# Editing a nanobody against a bacterial helix-turn-helix protein

The surface covered by this nanobody was mostly helical, with a few loop residues alongside, and it mixed acidic, basic and nonpolar side chains. It belonged to a bacterial HTH cro/C1-type domain-containing protein, of which the sequence here may be just one domain.

Target sequence: MKDLNVAIDINKGMLGVINDMNELNFVDGIKTLNKLYGVTLKALARHTGINYSTLRCMCNTEDKCISNANCREAIQNLKVIYISK

Starting nanobody (VHH): QVQLQESGGGLVQAGGSLRLSCAASGRLFRYWAAGWFRQAPGKEREFVATVSADGGSTVYADFVKGRFTLSRDNAKNMVYLQMNSLKPEDTAVYYCGAAPSPSPYLGPGEIDYWGQGTQVTVSS

Predicted starting complex, target first:
């Protein structure tokens, strides 16, 4: 029961971040999902379609390194996986 | 991307007050813990005060002893440090820092983004 309530609260926070993401804050969004909510970069790579090394570079350098269109597609993929479930 | 800009530093006499402001950019800042750190010449950057993303939890360094008050206004993307009863020992460059952390207890090594700093000088 306690673990379920924590999981529900974490999911609410993650959904808020994903809904607030756009191409301008994409790196900050990835860092928030990873560092605050514990979504691994490996999982983010699977769910966004962005390779792992690119995500790691983003988090370490704060350089997006991908097009705005690819960011919007990645965000849409996250919404399908996390919000539509 | 979160960017941080400090203001409000200056020269003040001992016993005086200053209010530091940190203006943050980015709609995701409200999910990030934030706070103030300081660095005096020849010393390492040290924790002063941090606040949780929602403003509900605040942590202060022991040397603050009730003299400083940290607050945040997420509607304006601002973090404030009210500094009262200032001492010459408070002379330092004050930096705003932010990180996506569930805990407001943050050392300098856990900060993702820093501002450029604002000088506070307290004369005796």

All structures and binding outcomes came from computer models of the interface, with nothing measured in a lab. Residues are numbered sequentially along each chain, without an antibody numbering scheme.

In the starting model, the binder's CDR1 loop lay against target Gly16, Val17, Asp20, Asn25, Asp28 and Thr32. CDR3 covered target Lys31, Thr32, Lys35 and Leu36 and reached Asp28 and Glu62, while the binder's N-terminus touched Leu24 and Asp28. A script chose the edits, and each mutant was compared with the best design so far, called the reference.

## 1. Asp112Gly

With Asp112Gly, predicted binding came out weaker than for the reference, the starting design. Binder Asp112, in CDR3, had rested against target Lys31 and formed salt bridges with Lys31 and Lys35. Glycine has no side chain to answer those positive charges, which probably explained the loss. The mutant could not be placed reliably on the target, and the edit was dropped.

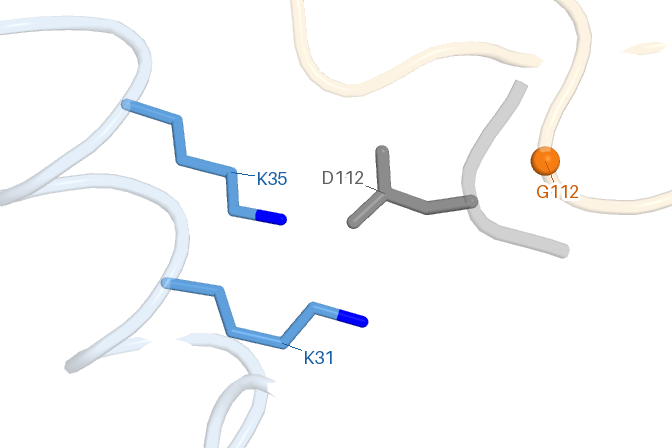
Asp112Gly beside target Lys31 and Lys35, with the old side chain in gray, the new one in orange and target residues in blue. In every panel, a dashed line is a polar contact in that particular model; the text follows the consensus of the predictions, so the two can differ.

## 2. Arg30Lys

In terms of predicted binding, Arg30Lys made the binder superior to the reference. Binder Arg30, in CDR1, had formed a salt bridge with target Asp20, and lysine kept it. Both side chains offer a positive charge to that carboxylate, and the unchanged contact did not explain why lysine did better. This mutant became the reference.

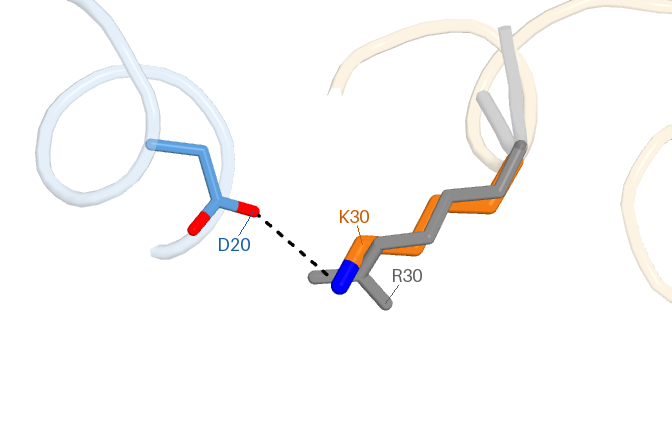
Arg30Lys next to target Asp20.

## 3. Pro100Ser

The binder with Pro100Ser was predicted to underperform the reference by a wide margin. In CDR3, binder Pro100 had nestled against target Lys31, Thr32 and Lys35. Proline's ring offers a compact nonpolar surface to the carbon stems of lysines, and it also restrains the backbone. Small, polar serine likely gave up both benefits. No dependable pose emerged, and proline stayed.

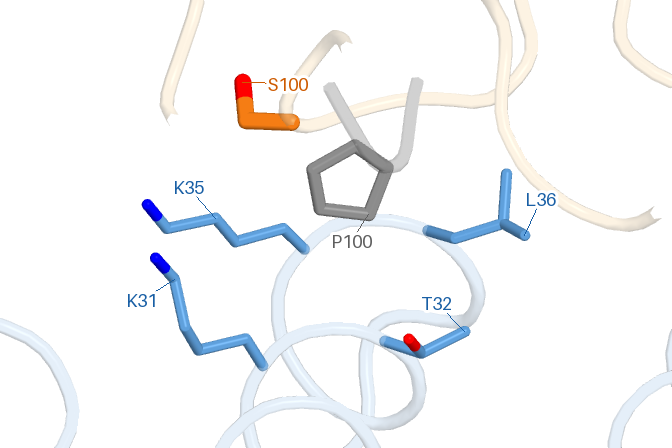
Pro100Ser laid onto the earlier design's pose, with target Lys31, Thr32, Lys35 and Leu36.

## 4. Arg27Asn

With Arg27Asn, computed binding was about equal to that of the reference. Binder Arg27, in CDR1, had leaned on target Asp20 and made a salt bridge with it. Asparagine instead hydrogen-bonded to the backbone of target Asp20 and to target Asn25. The neutral amide's new bonds apparently made up for the lost charge pairing. With no clear gain, the reference kept arginine.

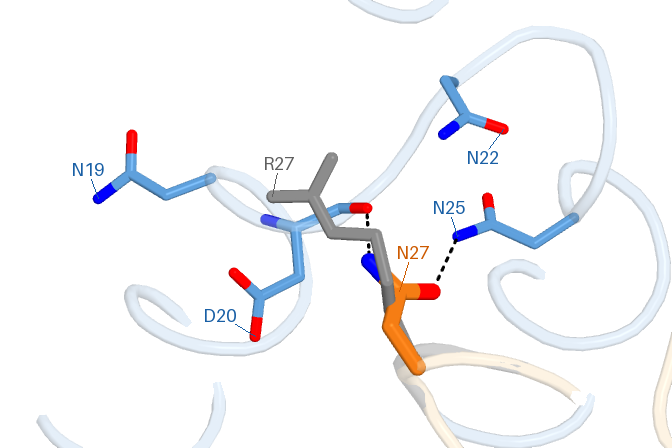
Arg27Asn among target Asn19, Asp20, Asn22 and Asn25.

## 5. Trp32Tyr

Trp32Tyr left the binder inferior to the reference in predicted binding. Binder Trp32, in CDR1, had lain against target Asp28 and hydrogen-bonded to target Thr32. Tyrosine is also aromatic and can donate a hydrogen bond, but its ring is smaller and its donor sits elsewhere. It may have been unable to reproduce the indole's fit, although the modelled pose was too uncertain to tell. The edit was discarded.

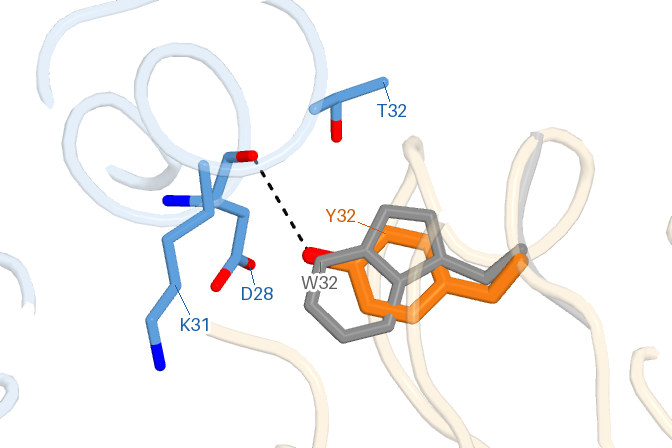
Trp32Tyr near target Asp28, Lys31 and Thr32.

## 6. Tyr113Phe

The binder with Tyr113Phe was expected to bind less well than the reference. Binder Tyr113, in CDR3, had hydrogen-bonded to target Asp28 while resting against Asp28 and Glu62. Phenylalanine keeps the ring but lacks the hydroxyl, so it probably left these acidic residues without a polar partner at this position. The mutant's placement was uncertain, and it was set aside.

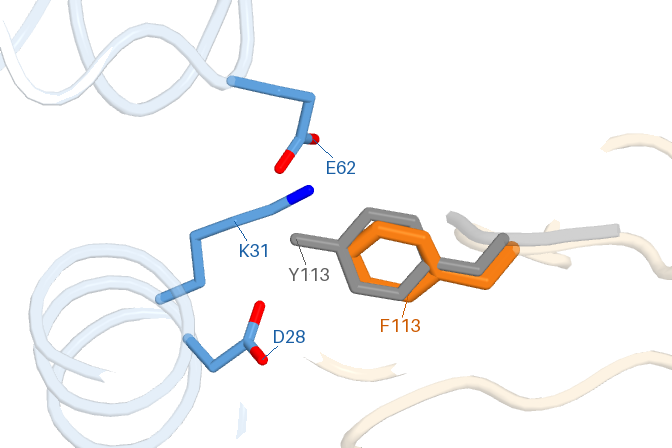
Tyr113Phe with target Asp28, Lys31 and Glu62.

## 7. Tyr31His

With Tyr31His, binding came out weaker in the model than for the reference. Binder Tyr31, in CDR1, had covered target Gly16, Val17 and Asp20, with hydrogen bonds to the Gly16 backbone and to Asp20. Histidine still touched Val17 and bonded to Asp20, but it lost Gly16 and no longer packed against Asp20.

Glycine leaves a helix backbone exposed, and the shorter histidine seemed unable to reach that spot. A new hydrogen bond from binder Tyr113 to target Glu62 did not make up the difference, so Tyr31 stayed.

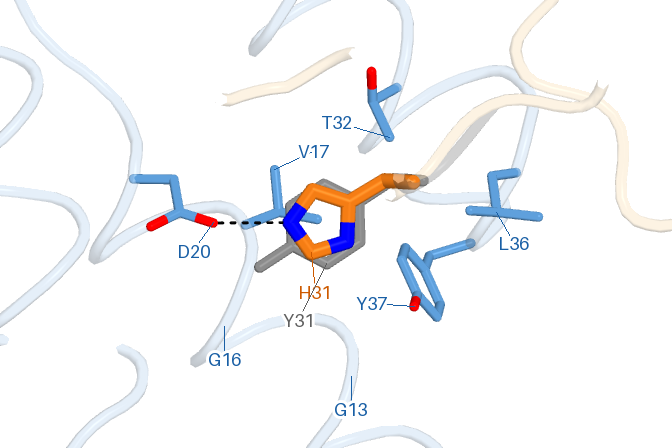
Tyr31His and nearby target residues, including Gly16, Val17 and Asp20.

## 8. Leu28Ser

For predicted binding, Leu28Ser made the binder far inferior to the reference. Binder Leu28, in CDR1, had sat against target Asp20, Asn25 and Asp28. Those neighbors are polar, but their backbones and side-chain carbons still provide a surface for leucine to fill out. Serine was probably too small to do that job. The model found no convincing arrangement for the complex, and leucine was retained.

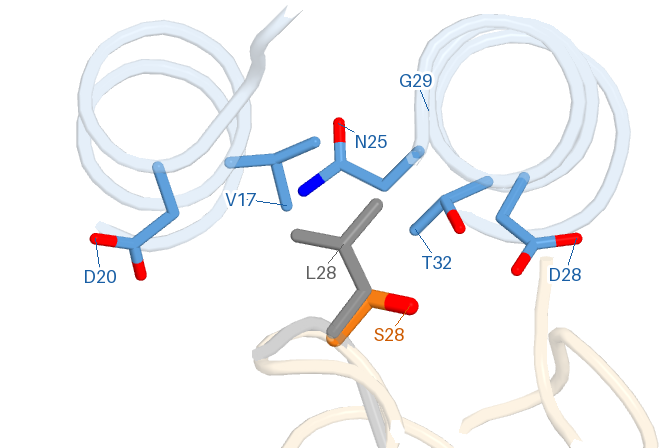
Leu28Ser overlaid on the earlier design's pose, among target residues including Asp20, Asn25 and Asp28.

## 9. Tyr113Asp

The binder with Tyr113Asp fell far short of the reference in computed binding. The edit removed both the ring that had rested on target Asp28 and Glu62 and the hydroxyl available to bond with Asp28. It also put a negative charge near those carboxylates. Repulsion would explain why aspartate fared worse than phenylalanine had, though there was no trustworthy pose to confirm it. The reference was unchanged.

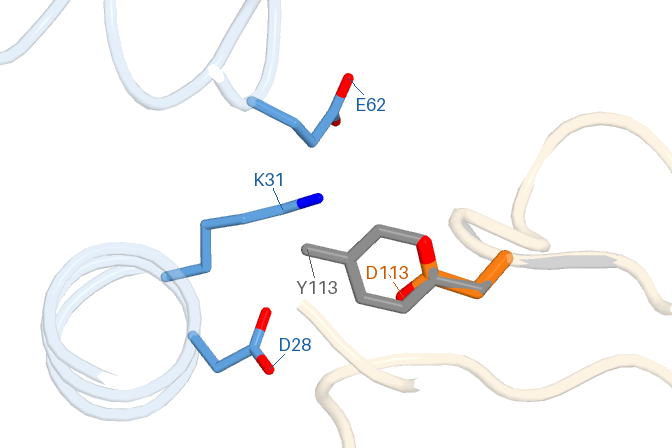
Tyr113Asp placed on the earlier design's pose, with target Asp28, Lys31 and Glu62.

## 10. Pro102Glu

With Pro102Glu, predicted binding was weaker than for the reference. Binder Pro102, in CDR3, had made a nonpolar contact with target Leu36. Glutamate is a poor partner for leucine because its charge prefers water, and replacing proline may also have loosened the loop. The mutant did not settle into a clear position, and the edit was not kept.

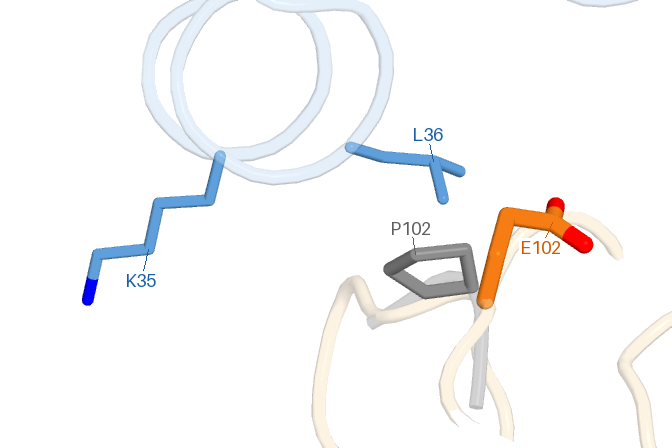
Pro102Glu beside target Lys35 and Leu36.

## 11. Tyr31Ser

Tyr31Ser made the binder much inferior to the reference in modelled binding. Serine retains a hydroxyl but has no ring to cover target Gly16, Val17 and Asp20, and little reach toward tyrosine's hydrogen-bond partners. Its binding mode remained unresolved. The decline from tyrosine to histidine to serine suggested that size and aromatic surface mattered here, and tyrosine remained.

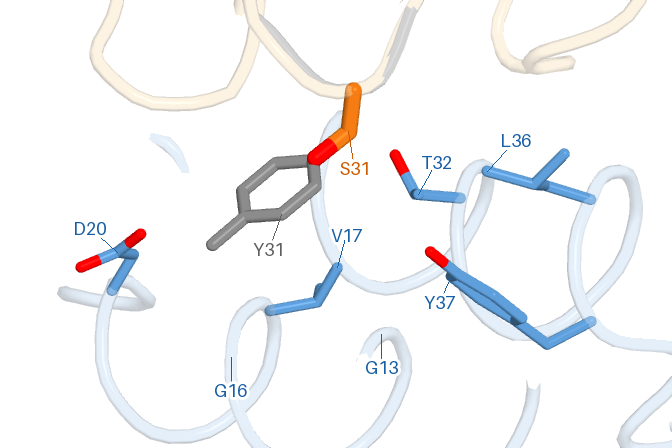
Tyr31Ser superimposed on the earlier design's pose, with target residues including Gly16, Val17 and Asp20.

## 12. Asp112Asn

The binder with Asp112Asn was predicted to underperform the reference. Asparagine is nearly the shape of aspartate but is neutral, so it cannot form the salt bridges to target Lys31 and Lys35. Binder Asp112 also sat close to the like-charged target Glu62, but any relief from that repulsion apparently counted for less. Although no reliable pose was obtained, the result pointed to a need for the charge itself. Aspartate stayed.

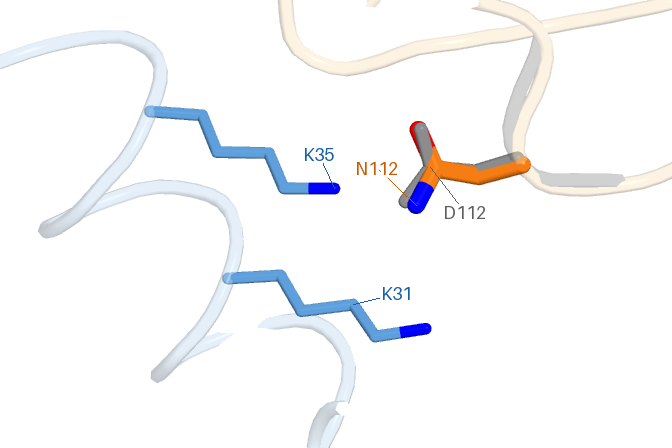
Asp112Asn facing target Lys31 and Lys35.

## 13. Pro100His

With Pro100His, expected binding came out weaker than for the reference. Histidine kept proline's contacts with target Lys31 and Lys35 but lost Thr32. Nearby, binder Asp112 lost its salt bridge to target Lys31 and moved away from Glu62, while binder Tyr113 stopped packing against target Asp28. The bulkier ring seemed to preserve some local packing at the cost of unsettling other parts of CDR3. The edit was rejected.

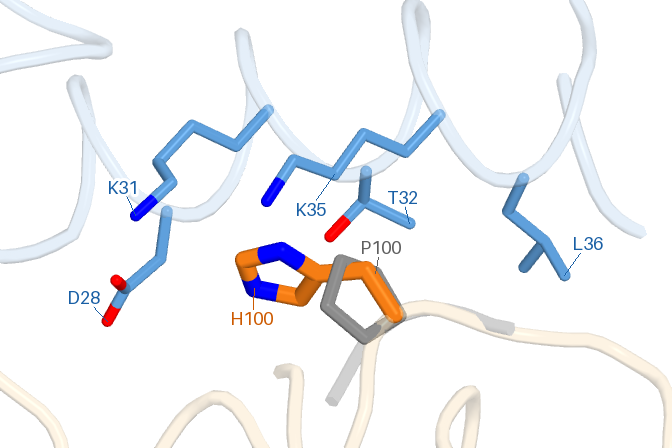
Pro100His with target Asp28, Lys31, Thr32, Lys35 and Leu36.

## 14. Asp112Gly

Asp112Gly, now tried on the design carrying Lys30, made the binder far inferior to the reference in predicted binding. Again the carboxylate that had paired with target Lys31 and Lys35 was gone, and again the complex could not be modelled with confidence. The contacts did not explain why the drop was larger this time, but its direction agreed with both earlier mutants at this position. Asp112 was retained.

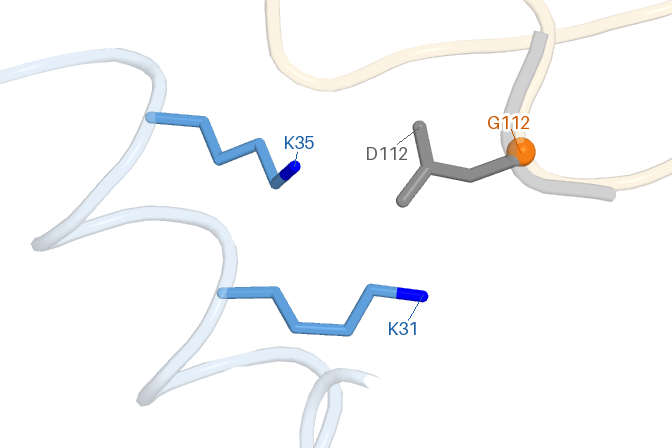
Asp112Gly near target Lys31 and Lys35.

## 15. Ala53Gly

The binder with Ala53Gly was predicted to outbind the reference. Binder position 53, in CDR2, made no lasting contact with the target as either alanine or glycine. The only contact change was that binder Pro100 no longer touched target Thr32, which did not explain the gain. Glycine's greater backbone freedom may have helped indirectly. This mutant, carrying Arg30Lys+Ala53Gly, became the reference.

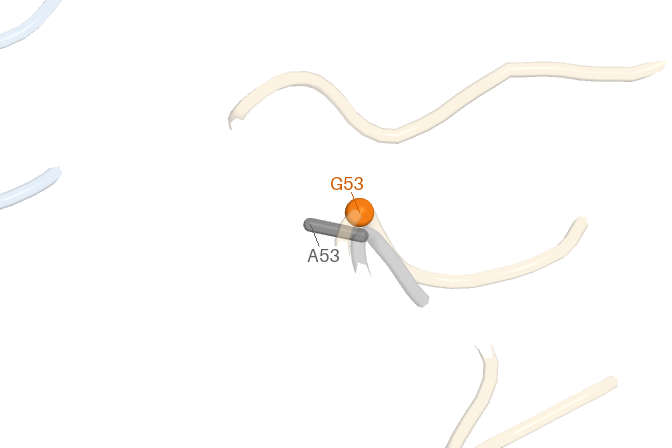
Ala53Gly, with no target residue close enough to be drawn.

## 16. Tyr113Arg

With Tyr113Arg, predicted binding came out stronger than for the reference. Where binder Tyr113 had offered target Asp28 a hydrogen bond and leaned on Asp28 and Glu62, arginine formed salt bridges with both. Binder Pro100 also regained its contact with target Thr32.

Arginine's positive charge sat close to target Lys31, but attraction to the acids apparently outweighed that. This fitted the whole series, in which a positive side chain did best, a neutral hydrogen-bond donor came next, a bare ring did worse and a negative side chain did worst. The edit was carried into the new reference.

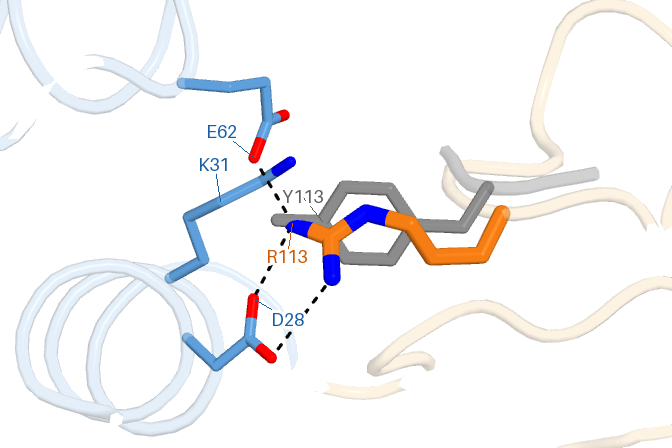
Tyr113Arg among target Asp28, Lys31 and Glu62.

## 17. Trp32Phe

In computed binding, Trp32Phe left the binder far inferior to the reference. Phenylalanine still lay against target Asp28, but it had no donor to replace tryptophan's hydrogen bond to target Thr32. Binder Tyr31 picked up a contact with Thr32 without rescuing the result. Together with the milder loss for tyrosine, this suggested that both the indole's shape and its NH group mattered. Tryptophan stayed.

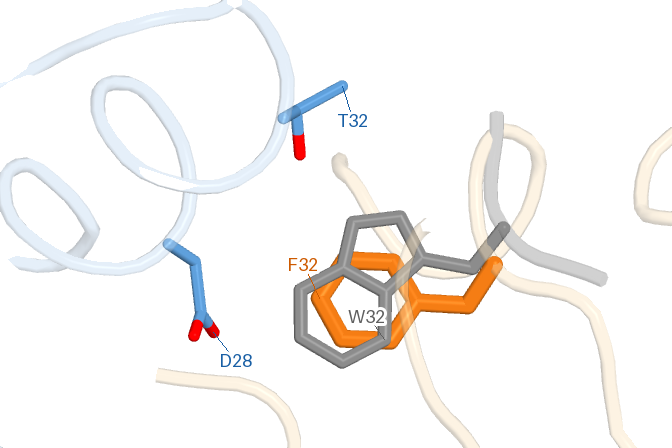
Trp32Phe next to target Asp28 and Thr32.

## 18. Pro100Glu

The binder with Pro100Glu was predicted to trail the reference badly. Binder Pro100 had fitted against target Lys31, Thr32 and Lys35, and in this reference its backbone also hydrogen-bonded to the backbone of target Leu36. Glutamate could in principle pair with the lysines, yet no credible pose was found. As with serine and histidine, losing proline's compact, rigid ring seemed the likeliest problem, and the edit was dropped.

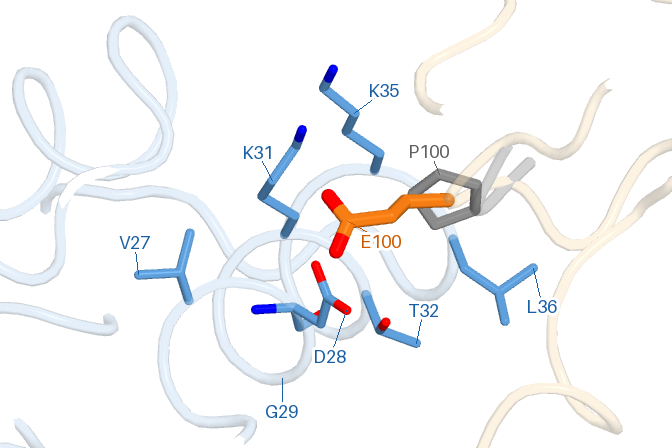
Pro100Glu laid onto the earlier design's pose, with target residues including Lys31, Thr32, Lys35 and Leu36.

## The final design

The best design carried Arg30Lys+Ala53Gly+Tyr113Arg. Its predicted binding was far stronger than that of the starting nanobody, although the modelled interface was only moderately certain.

Final sequence: QVQLQESGGGLVQAGGSLRLSCAASGRLFKYWAAGWFRQAPGKEREFVATVSGDGGSTVYADFVKGRFTLSRDNAKNMVYLQMNSLKPEDTAVYYCGAAPSPSPYLGPGEIDRWGQGTQVTVSS

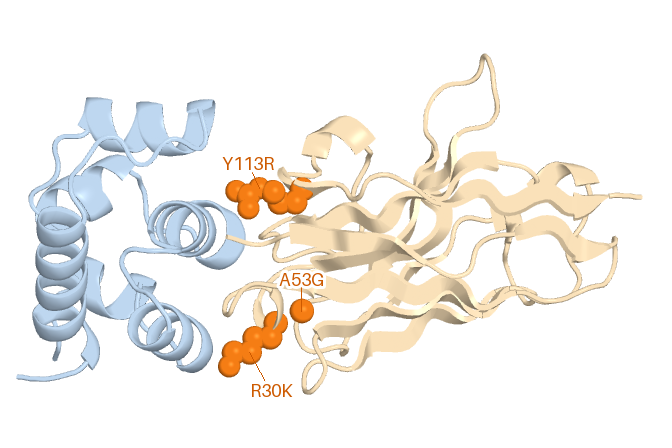
The whole final complex, with the target in pale blue, the binder in pale orange and the side chains that differ from the start as orange spheres.

## What this target wants from a binder

The predictions favored complementary charges in CDR3: aspartate at binder position 112 for target Lys31 and Lys35, and arginine at 113 for target Asp28 and Glu62. They also favored proline at 100, against target Lys31, Thr32 and Lys35, and at 102, against target Leu36.

In CDR1, they favored leucine at 28 to fill the space by target Asp20, Asn25 and Asp28. Large aromatics able to donate hydrogen bonds did best at 31 and 32, with tyrosine over target Gly16, Val17 and Asp20, and tryptophan against target Asp28 and Thr32. Position 27 accepted arginine or asparagine. Lysine at 30, facing target Asp20, and glycine at 53 in CDR2 were preferred for reasons the contacts left open.

The predictions argued against shrinking binder residues 28, 31 or 32, neutralizing 112, placing an acid or a bare ring at 113, and replacing either contacting proline, even with a glutamate near the target's lysines.